Student: The target is an ArsR family transcriptional regulator from a Nitrososphaeria archaeon, possibly one domain of it.
Target sequence: MKSLMSLSRGRRKILETLAKFGEANISKIIRHTSLNYKVVNVYLKEMESLGLVKERKFGRVRMFRLYDSETLMRMLYNST
The binder is a nanobody, numbered here straight along its chain.
Starting binder sequence: EVQLVESGGGLVQAGGSLRLSCVASGIISSNNILAWYRQPPGNERDWVATIWGSWIKYADSVKGRFTVSRDNAKNTLYLQMNSLEPEDTATYYCWDLDADIWGQGTLVTVSS

The two are predicted to dock like this:
């Protein structure tokens, strides 16, 4: 059933948040998506393993960004 | 509900080419995020490539040698593998992110 559905709302919110801010830590993503930590972490791992998102660490701070923000922004906003 | 079936694996000599297919039992749209993964013998699954609509990304280890394409009319995802190396030996799987389902895999063996 899920193969015919659009990208899930939670995953879409994370991608849109990263598109909006360029780069964000998990706390910022939680605030702007209203998803809990477990969900955000699972979705970020999925998207990183797919090459959609990449993580960068500064010490203990985990920062996330879109791998190709211009192309992925077009996919996000042109998929209606 | 969606089932994914990979095919096209086999034995091929280094430098050869092979095309894998992943057929979905349900309708695939351009909004589906689909991926190829591979699992070398005795190792964990490694990401190979992702396709979302016209956006495609490859792992560095396969760039320039592998090409992903999609035929929506046939609900089929393809992986064209060229310039194969023994290190490409693995069971290849396709994966649908939103359904969180995997195919059963197709074995590719690249001999030197």

Tutor: Keep in mind that nothing here was tested at the bench: the structures and every effect on binding come from a model's predictions.

Student: The first mutant combines I33M in CDR1, G53D in CDR2 and A99G in CDR3. In the starting binder, Ile33 lightly touches the target's Leu52, Gly53 lightly touches its Met75, and Ala99 has no steady contact. Is this variant predicted to bind the target more tightly than the start does?

Tutor: No, less tightly, so the start remains the best design so far. The model also can't settle on a placement for this mutant, so there are no new contacts to read. Asp53 would bring a charge close to greasy Met75, which may hurt, but three mutations came together and none can be singled out.

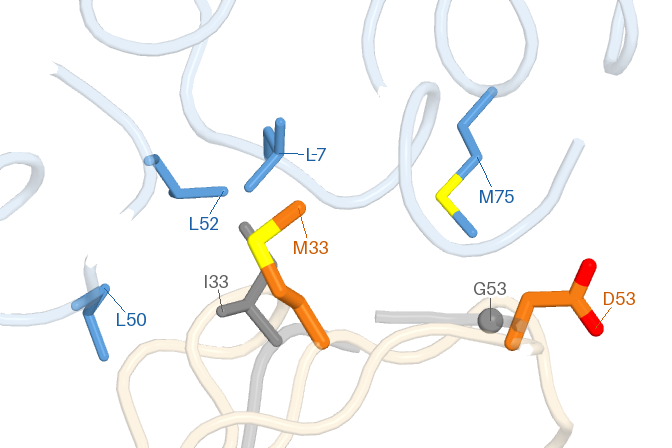
With old side chains in gray, new ones in orange and the target's residues in blue, this close-up shows I33M and G53D with the target's Leu7, Leu50, Leu52 and Met75. Dashes in these pictures mark polar contacts in a single prediction; some don't hold up in repeat predictions, and the text doesn't count them.

Student: Next is I28N alone, in CDR1. Ile28 has no steady contact with the target. Any predicted binding penalty from I28N?

Tutor: None; it's a predicted bonus, and Asn28 is carried forward in the best design so far. Yet Asn28 has no steady contact with the target either. The mutation trades a greasy side chain for a polar one, but the contacts don't explain the gain.

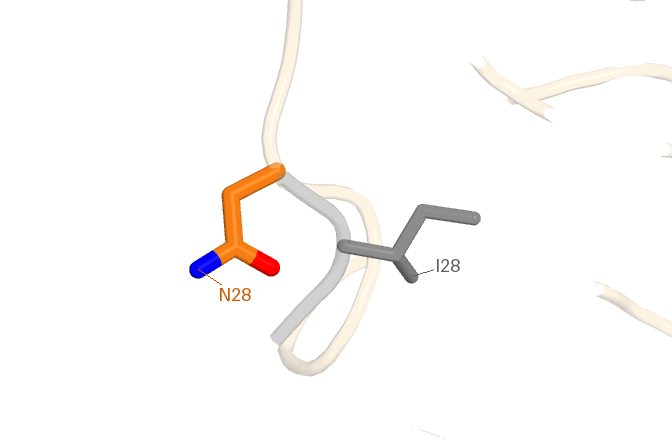
Close-up of I28N, with the old binder laid onto the new pose and no target residue near enough to be drawn.

Student: Now S54I and K57R in CDR2, with D98Q in CDR3. Ser54 only grazes the target's Met75. Lys57 packs against Gly51 and Tyr67. Asp98 forms a salt bridge with Arg12, and its backbone hydrogen-bonds to Ser8. Do these three together strengthen the predicted hold on the target?

Tutor: No, predicted binding stays roughly where it was, and the best design so far is unchanged. The binder shifts in its pose. Ile54 now packs on Thr71, Arg57 keeps Tyr67 and hydrogen-bonds to the backbone of Gly51, and Gln98 rests on Met5, Ser6 and Leu7. Against that, Asp98's salt bridge is gone, and so is the one between the binder's Asp100 and the target's Arg11. Gains and losses may roughly cancel, though the mutant can't show which mutation does what.

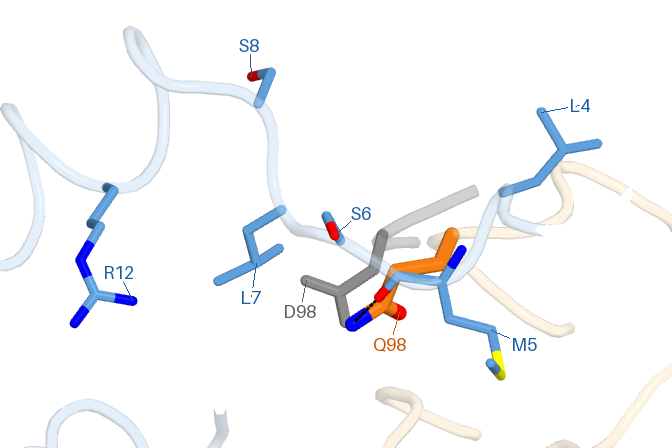
Close-up of D98Q with the target's Leu4, Met5, Ser6, Leu7, Ser8 and Arg12.

Student: Take W55F in CDR2. Trp55 lies against the target's Gly51, Leu52, Thr71 and Leu72. Is the W55F variant expected to bind more tightly than the best design so far?

Tutor: No, just as tightly, by the model's estimate, so Trp55 stays for now. Phe55 keeps Leu52, Thr71 and Leu72, and swaps Gly51 for Tyr67. Phe is smaller than Trp but still a flat, greasy ring, which probably explains why so little changes.

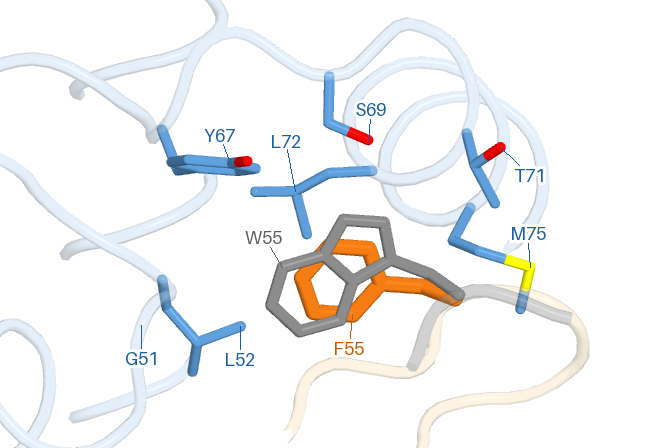
Close-up of W55F with the target's Gly51, Leu52, Tyr67, Ser69, Thr71, Leu72 and Met75.

Student: What about G53I, also in CDR2? Gly53 has only a light touch on Met75, in one of the target's helices. Any predicted penalty?

Tutor: Yes, a large one, and Gly53 stays. The model finds no placement it trusts for this mutant, so no contact shows what Ile53 does. Ile is much bulkier than Gly and should suit a greasy neighbor like Met75, so the result is hard to explain from chemistry alone.

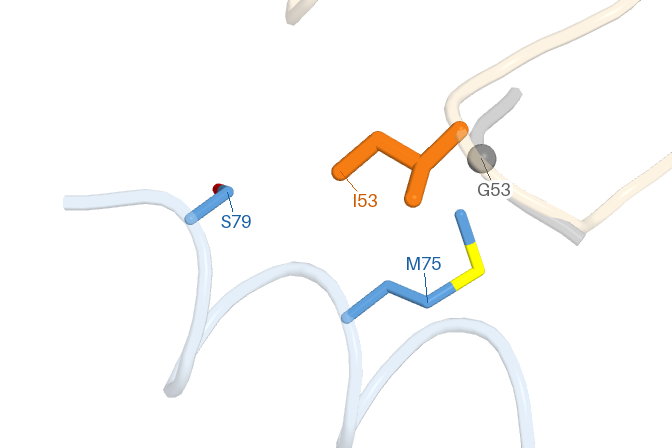
Close-up of G53I with the target's Met75 and Ser79.

Student: Back at position 55, the mutation is W55I. Trp55 still covers Gly51, Leu52, Thr71 and Leu72. Does W55I strengthen how the binder is predicted to hold onto the target?

Tutor: No, predicted binding gets much weaker, and the best design so far keeps Trp55. The binder's position is now uncertain, so new contacts can't be listed. Ile is greasy but has no aromatic ring. Since Phe was tolerated here, the ring seems to matter more than greasiness alone.

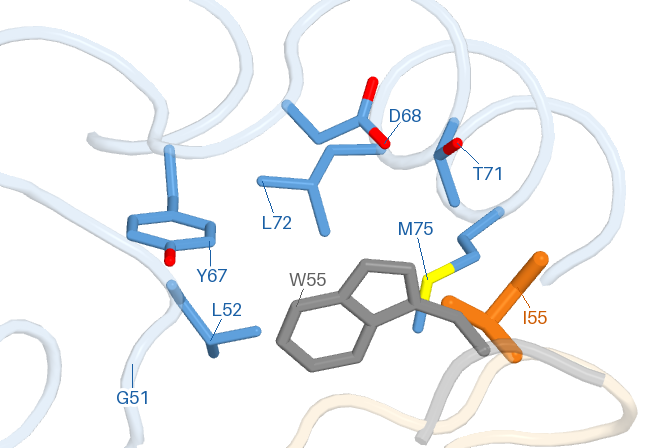
Close-up of W55I with the target's Gly51, Leu52, Tyr67, Asp68, Thr71, Leu72 and Met75.

Student: Now L97Y in CDR3. Leu97 packs on the target's Arg11 and Leu50, both in helices. Is this mutant predicted to bind more tightly than the best design so far?

Tutor: Yes, more tightly, and Tyr97 is carried forward. It still packs on Arg11 and Leu50, adds Glu46 and Met47, and hydrogen-bonds to both Arg11 and Glu46. Tyr offers a greasy ring and a polar hydroxyl in one side chain, which likely suits a spot where greasy and charged residues sit side by side.

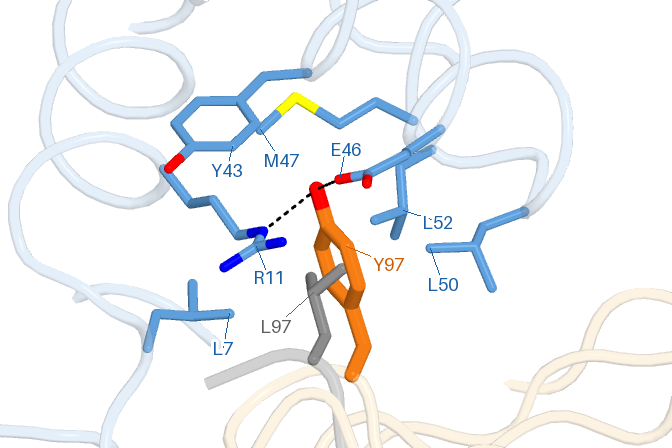
Close-up of L97Y with the target's Leu7, Arg11, Tyr43, Glu46, Met47, Leu50 and Leu52.

Student: The next mutant joins N32Y in CDR1 with Y97E and D100Q in CDR3. Asn32 has no steady contact, Tyr97 has the contacts just described, and Asp100 packs on Arg11 and forms a salt bridge with it. Any predicted binding penalty?

Tutor: Yes, a heavy one, so all three are dropped. The model has no reliable pose for the mutant. Gln100 is uncharged and can't make a salt bridge with Arg11, and Glu97 has no ring. Either could contribute, but the combination doesn't say how much, or whether Tyr32 matters.

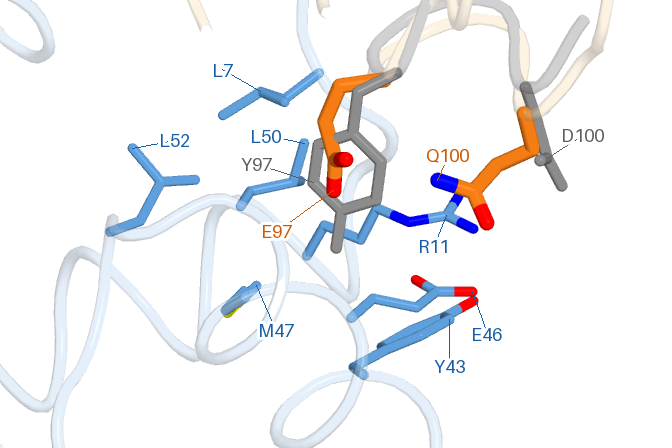
Close-up of Y97E and D100Q, the variant laid onto the earlier design's pose, with the target's Leu7, Arg11, Tyr43, Glu46, Met47, Leu50 and Leu52.

Student: Try position 32 by itself, with N32I. Asn32 touches nothing steadily. Does N32I strengthen the predicted hold?

Tutor: No, predicted binding gets weaker, and Asn32 stays. Ile32 makes no steady contact either. Elsewhere the binder even gains: Asn31 hydrogen-bonds to the backbone of the target's Asn78, and Trp52 packs on Leu52. The contacts therefore don't explain the loss.

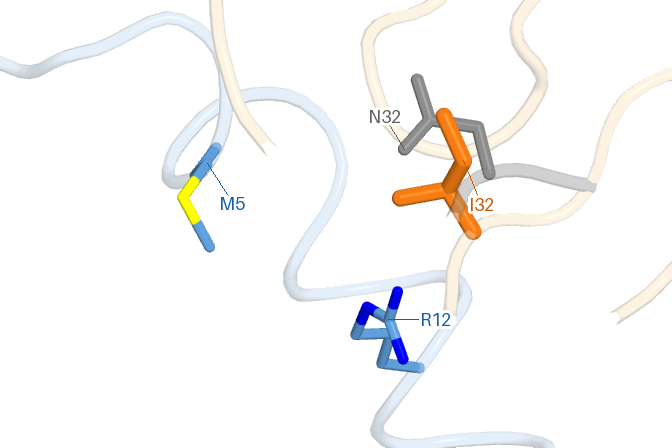
Close-up of N32I with the target's Met5 and Arg12.

Student: Here's W55V. In the best design so far, Trp55 packs on Leu52, Thr71 and Leu72. Is the Val variant predicted to bind more tightly?

Tutor: No, far less tightly, and Trp55 stays again. The model can't place this mutant with confidence. Val is smaller still than Ile and also lacks a ring, so the likeliest reading is the same: this greasy patch favors an aromatic side chain.

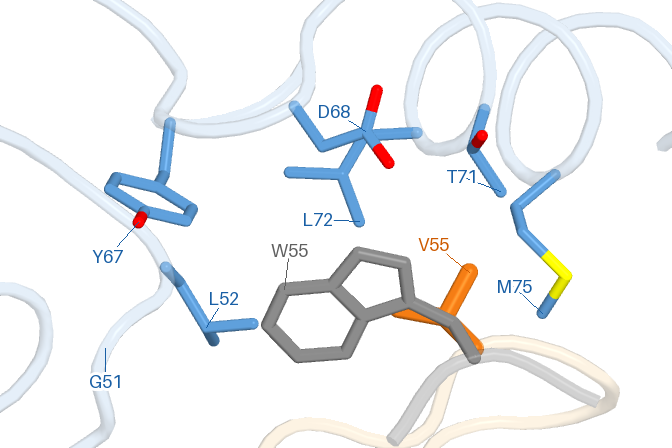
Close-up of W55V with the target's Gly51, Leu52, Tyr67, Asp68, Thr71, Leu72 and Met75.

Student: Y97F removes only the hydroxyl from Tyr97, which hydrogen-bonds to Arg11 and Glu46 and packs on both, as well as on Met47 and Leu50. Any predicted penalty?

Tutor: Yes, a penalty, so Tyr97 is kept. Phe97 still packs on Arg11, Met47 and Leu50, but both hydrogen bonds are gone, along with the packing on Glu46. Because the ring remains, this mutant suggests that the hydroxyl earns its place.

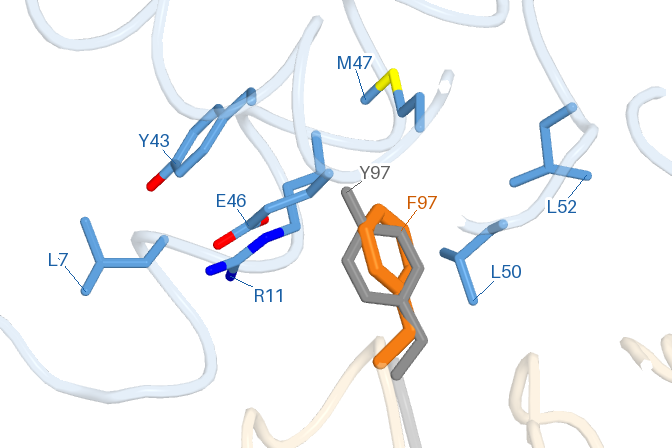
Close-up of Y97F with the target's Leu7, Arg11, Tyr43, Glu46, Met47, Leu50 and Leu52.

Student: Another triple: G53L and W55F in CDR2, with D100K in CDR3. Gly53 grazes Met75, Trp55 covers Leu52, Thr71 and Leu72, and Asp100 has its salt bridge with Arg11. Is the hold on the target predicted to strengthen?

Tutor: No, it is predicted to get much weaker, and none of the three is kept. No trustworthy pose comes out. Lys100 would set a positive charge against the target's positive Arg11, a plausible cause of trouble. W55F alone made little difference earlier, but the share due to each mutation here is unknown.

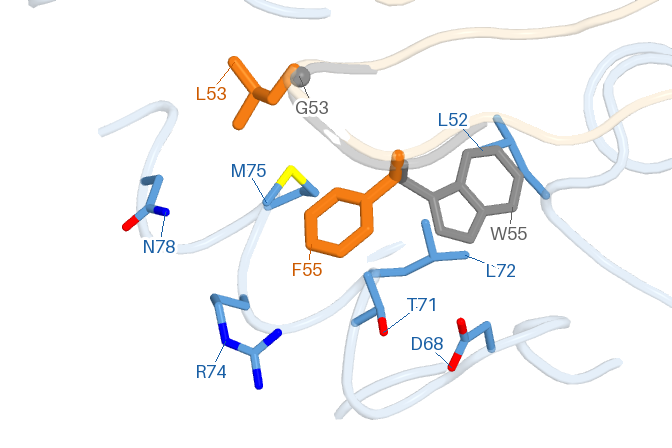
Close-up of W55F and G53L, the variant laid onto the earlier design's pose, with the target's Leu52, Asp68, Thr71, Leu72, Arg74, Met75 and Asn78.

Student: Then I27F and I33W in CDR1, with Y97D in CDR3. Ile27 has no steady contact, Ile33 packs on Leu52, and Tyr97 has its contacts with Arg11, Glu46, Met47 and Leu50. Is this variant predicted to bind more tightly than the best design so far?

Tutor: No, far less tightly, and the best design so far stands. Again the model is unsure where the binder sits. Asp97 gives up the greasy ring that covers Met47 and Leu50, which may well cost binding, but the two CDR1 mutations can't be cleared or blamed.

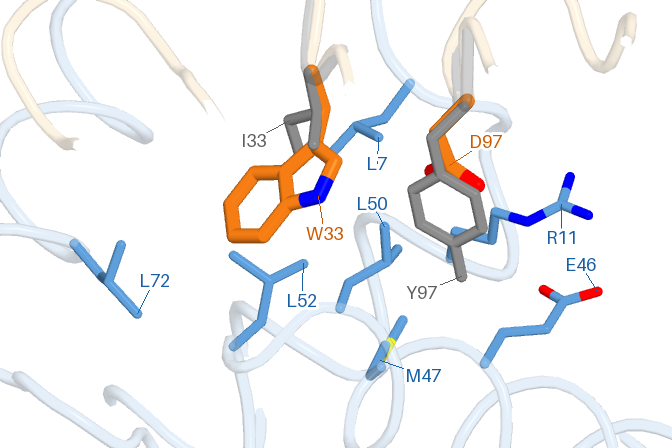
Close-up of Y97D and I33W, the variant laid onto the earlier design's pose, with the target's Leu7, Arg11, Glu46, Met47, Leu50, Leu52 and Leu72.

Student: Position 32 again, now N32L. Asn32 still has no steady contact. Any predicted penalty from Leu?

Tutor: Yes, a large one, and Asn32 stays. The pose is too uncertain to read. Leu, like Ile, replaces a polar side chain with a greasy one, and both are predicted to hurt. That points to a preference for Asn over these two, though no contact shows why.

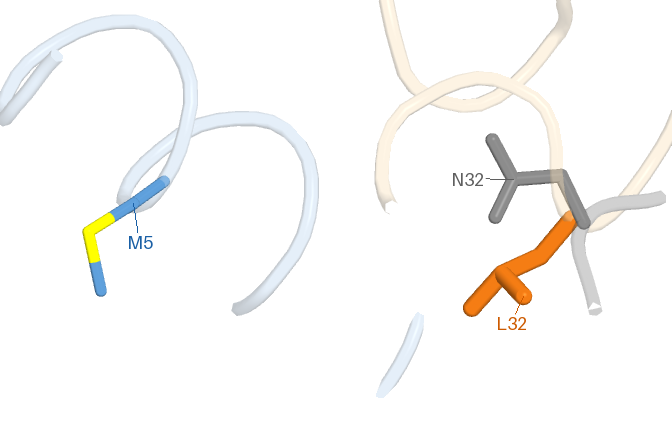
Close-up of N32L with the target's Met5.

Student: G53I returns, this time with Tyr97 in the binder instead of Leu97. Gly53 still only grazes Met75. Does the mutation strengthen the predicted hold now?

Tutor: Yes, it is predicted to strengthen binding, and Ile53 is carried forward. It packs on the target's Met75, Asn78 and Ser79, and Trp52 also reaches Ser79. A larger greasy side chain plausibly gives Met75 more to pack against. The same mutation looked very poor with Leu97, so its value may depend on the rest of the binder, or the model may simply be unsteady here.

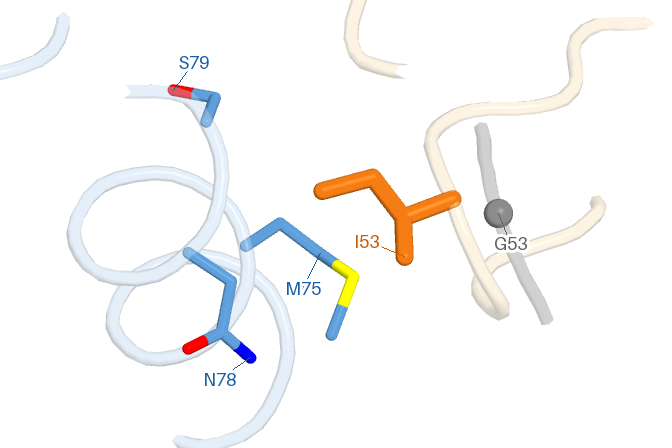
Close-up of G53I with the target's Met75, Asn78 and Ser79.

Student: Now W55F in CDR2 comes with D98N and D100E in CDR3. Trp55 packs on Leu52, Thr71, Leu72 and Met75, Asp98 barely reaches Ser8, and Asp100 has its salt bridge with Arg11. Is this mutant predicted to bind more tightly than the best design so far?

Tutor: Yes, more tightly, and all three mutations are carried forward. Phe55 keeps every contact of Trp55 and adds Tyr67. Asn98 hydrogen-bonds to the backbone of Met5 and packs on Ser6 and Leu7. Glu100 preserves the salt bridge, as expected from its matching charge. Ile33 gains Leu50, while Trp52 loses Ser79. The credit belongs to the set, since no mutant separates the three.

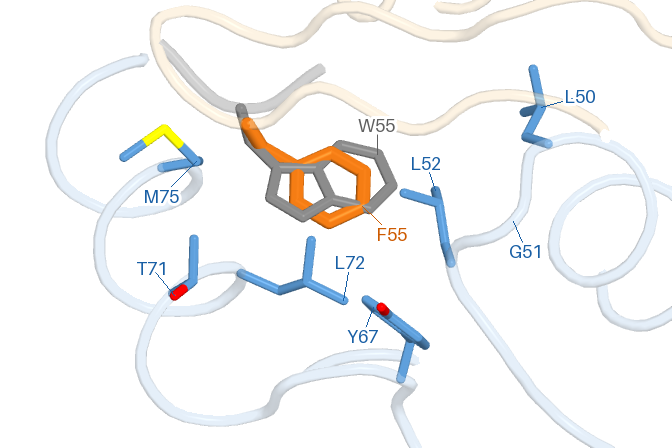
Close-up of W55F with the target's Leu50, Gly51, Leu52, Tyr67, Thr71, Leu72 and Met75.

Student: Which design comes out best overall, and how does it compare with the start?

Tutor: This last one, carrying I28N, G53I, W55F, L97Y, D98N and D100E. It is predicted to bind far better than the start, and the model is confident of its pose.
Final binder sequence: EVQLVESGGGLVQAGGSLRLSCVASGINSSNNILAWYRQPPGNERDWVATIWISFIKYADSVKGRFTVSRDNAKNTLYLQMNSLEPEDTATYYCWDYNAEIWGQGTLVTVSS

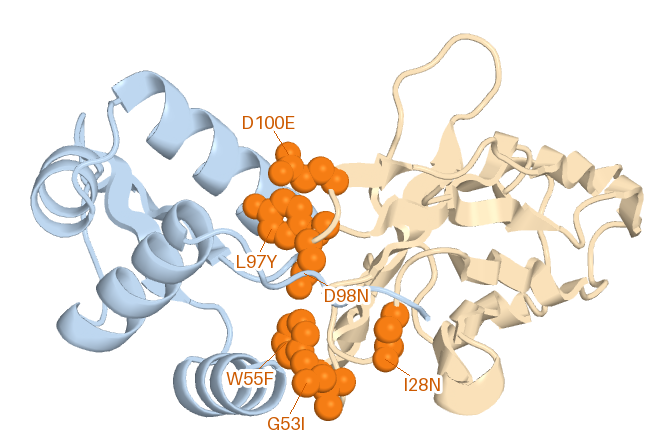
The whole final complex, with the target in pale blue, the binder in pale orange and the side chains that differ from the start as orange spheres.

Student: So what does this target want from a binder?

Tutor: The predictions favor greasy side chains over the target's greasy patch, with polar or charged groups at its edges. At 55, an aromatic ring should cover Leu52, Thr71 and Leu72: Trp and Phe both serve, while Ile and Val are best avoided. Trp52 supports it on Leu72, Met75 and Leu76. At 53, Ile can add to the grip on Met75, but only alongside Tyr97 did it help.

Student: And in the other two loops?

Tutor: At 97, Tyr is favored, with its ring on Leu50 and its hydroxyl near Arg11 and Glu46; Phe and Leu are both predicted to be weaker. At 100, an acid that can pair with Arg11 is the sensible choice. Gln and Lys appeared only in failed combinations, so the case against them is suggestive. At 98, Asn fits beside Met5, Ser6 and Leu7, though its own share of the gain is unknown. In CDR1, keep Asn32 rather than Ile or Leu, and prefer Asn28 to Ile28, accepting that the contacts explain neither preference well. Ile33 packs on Leu7, Leu50 and Leu52 in the final design, and its replacements, Met and Trp, were tried only in combinations that fared worse.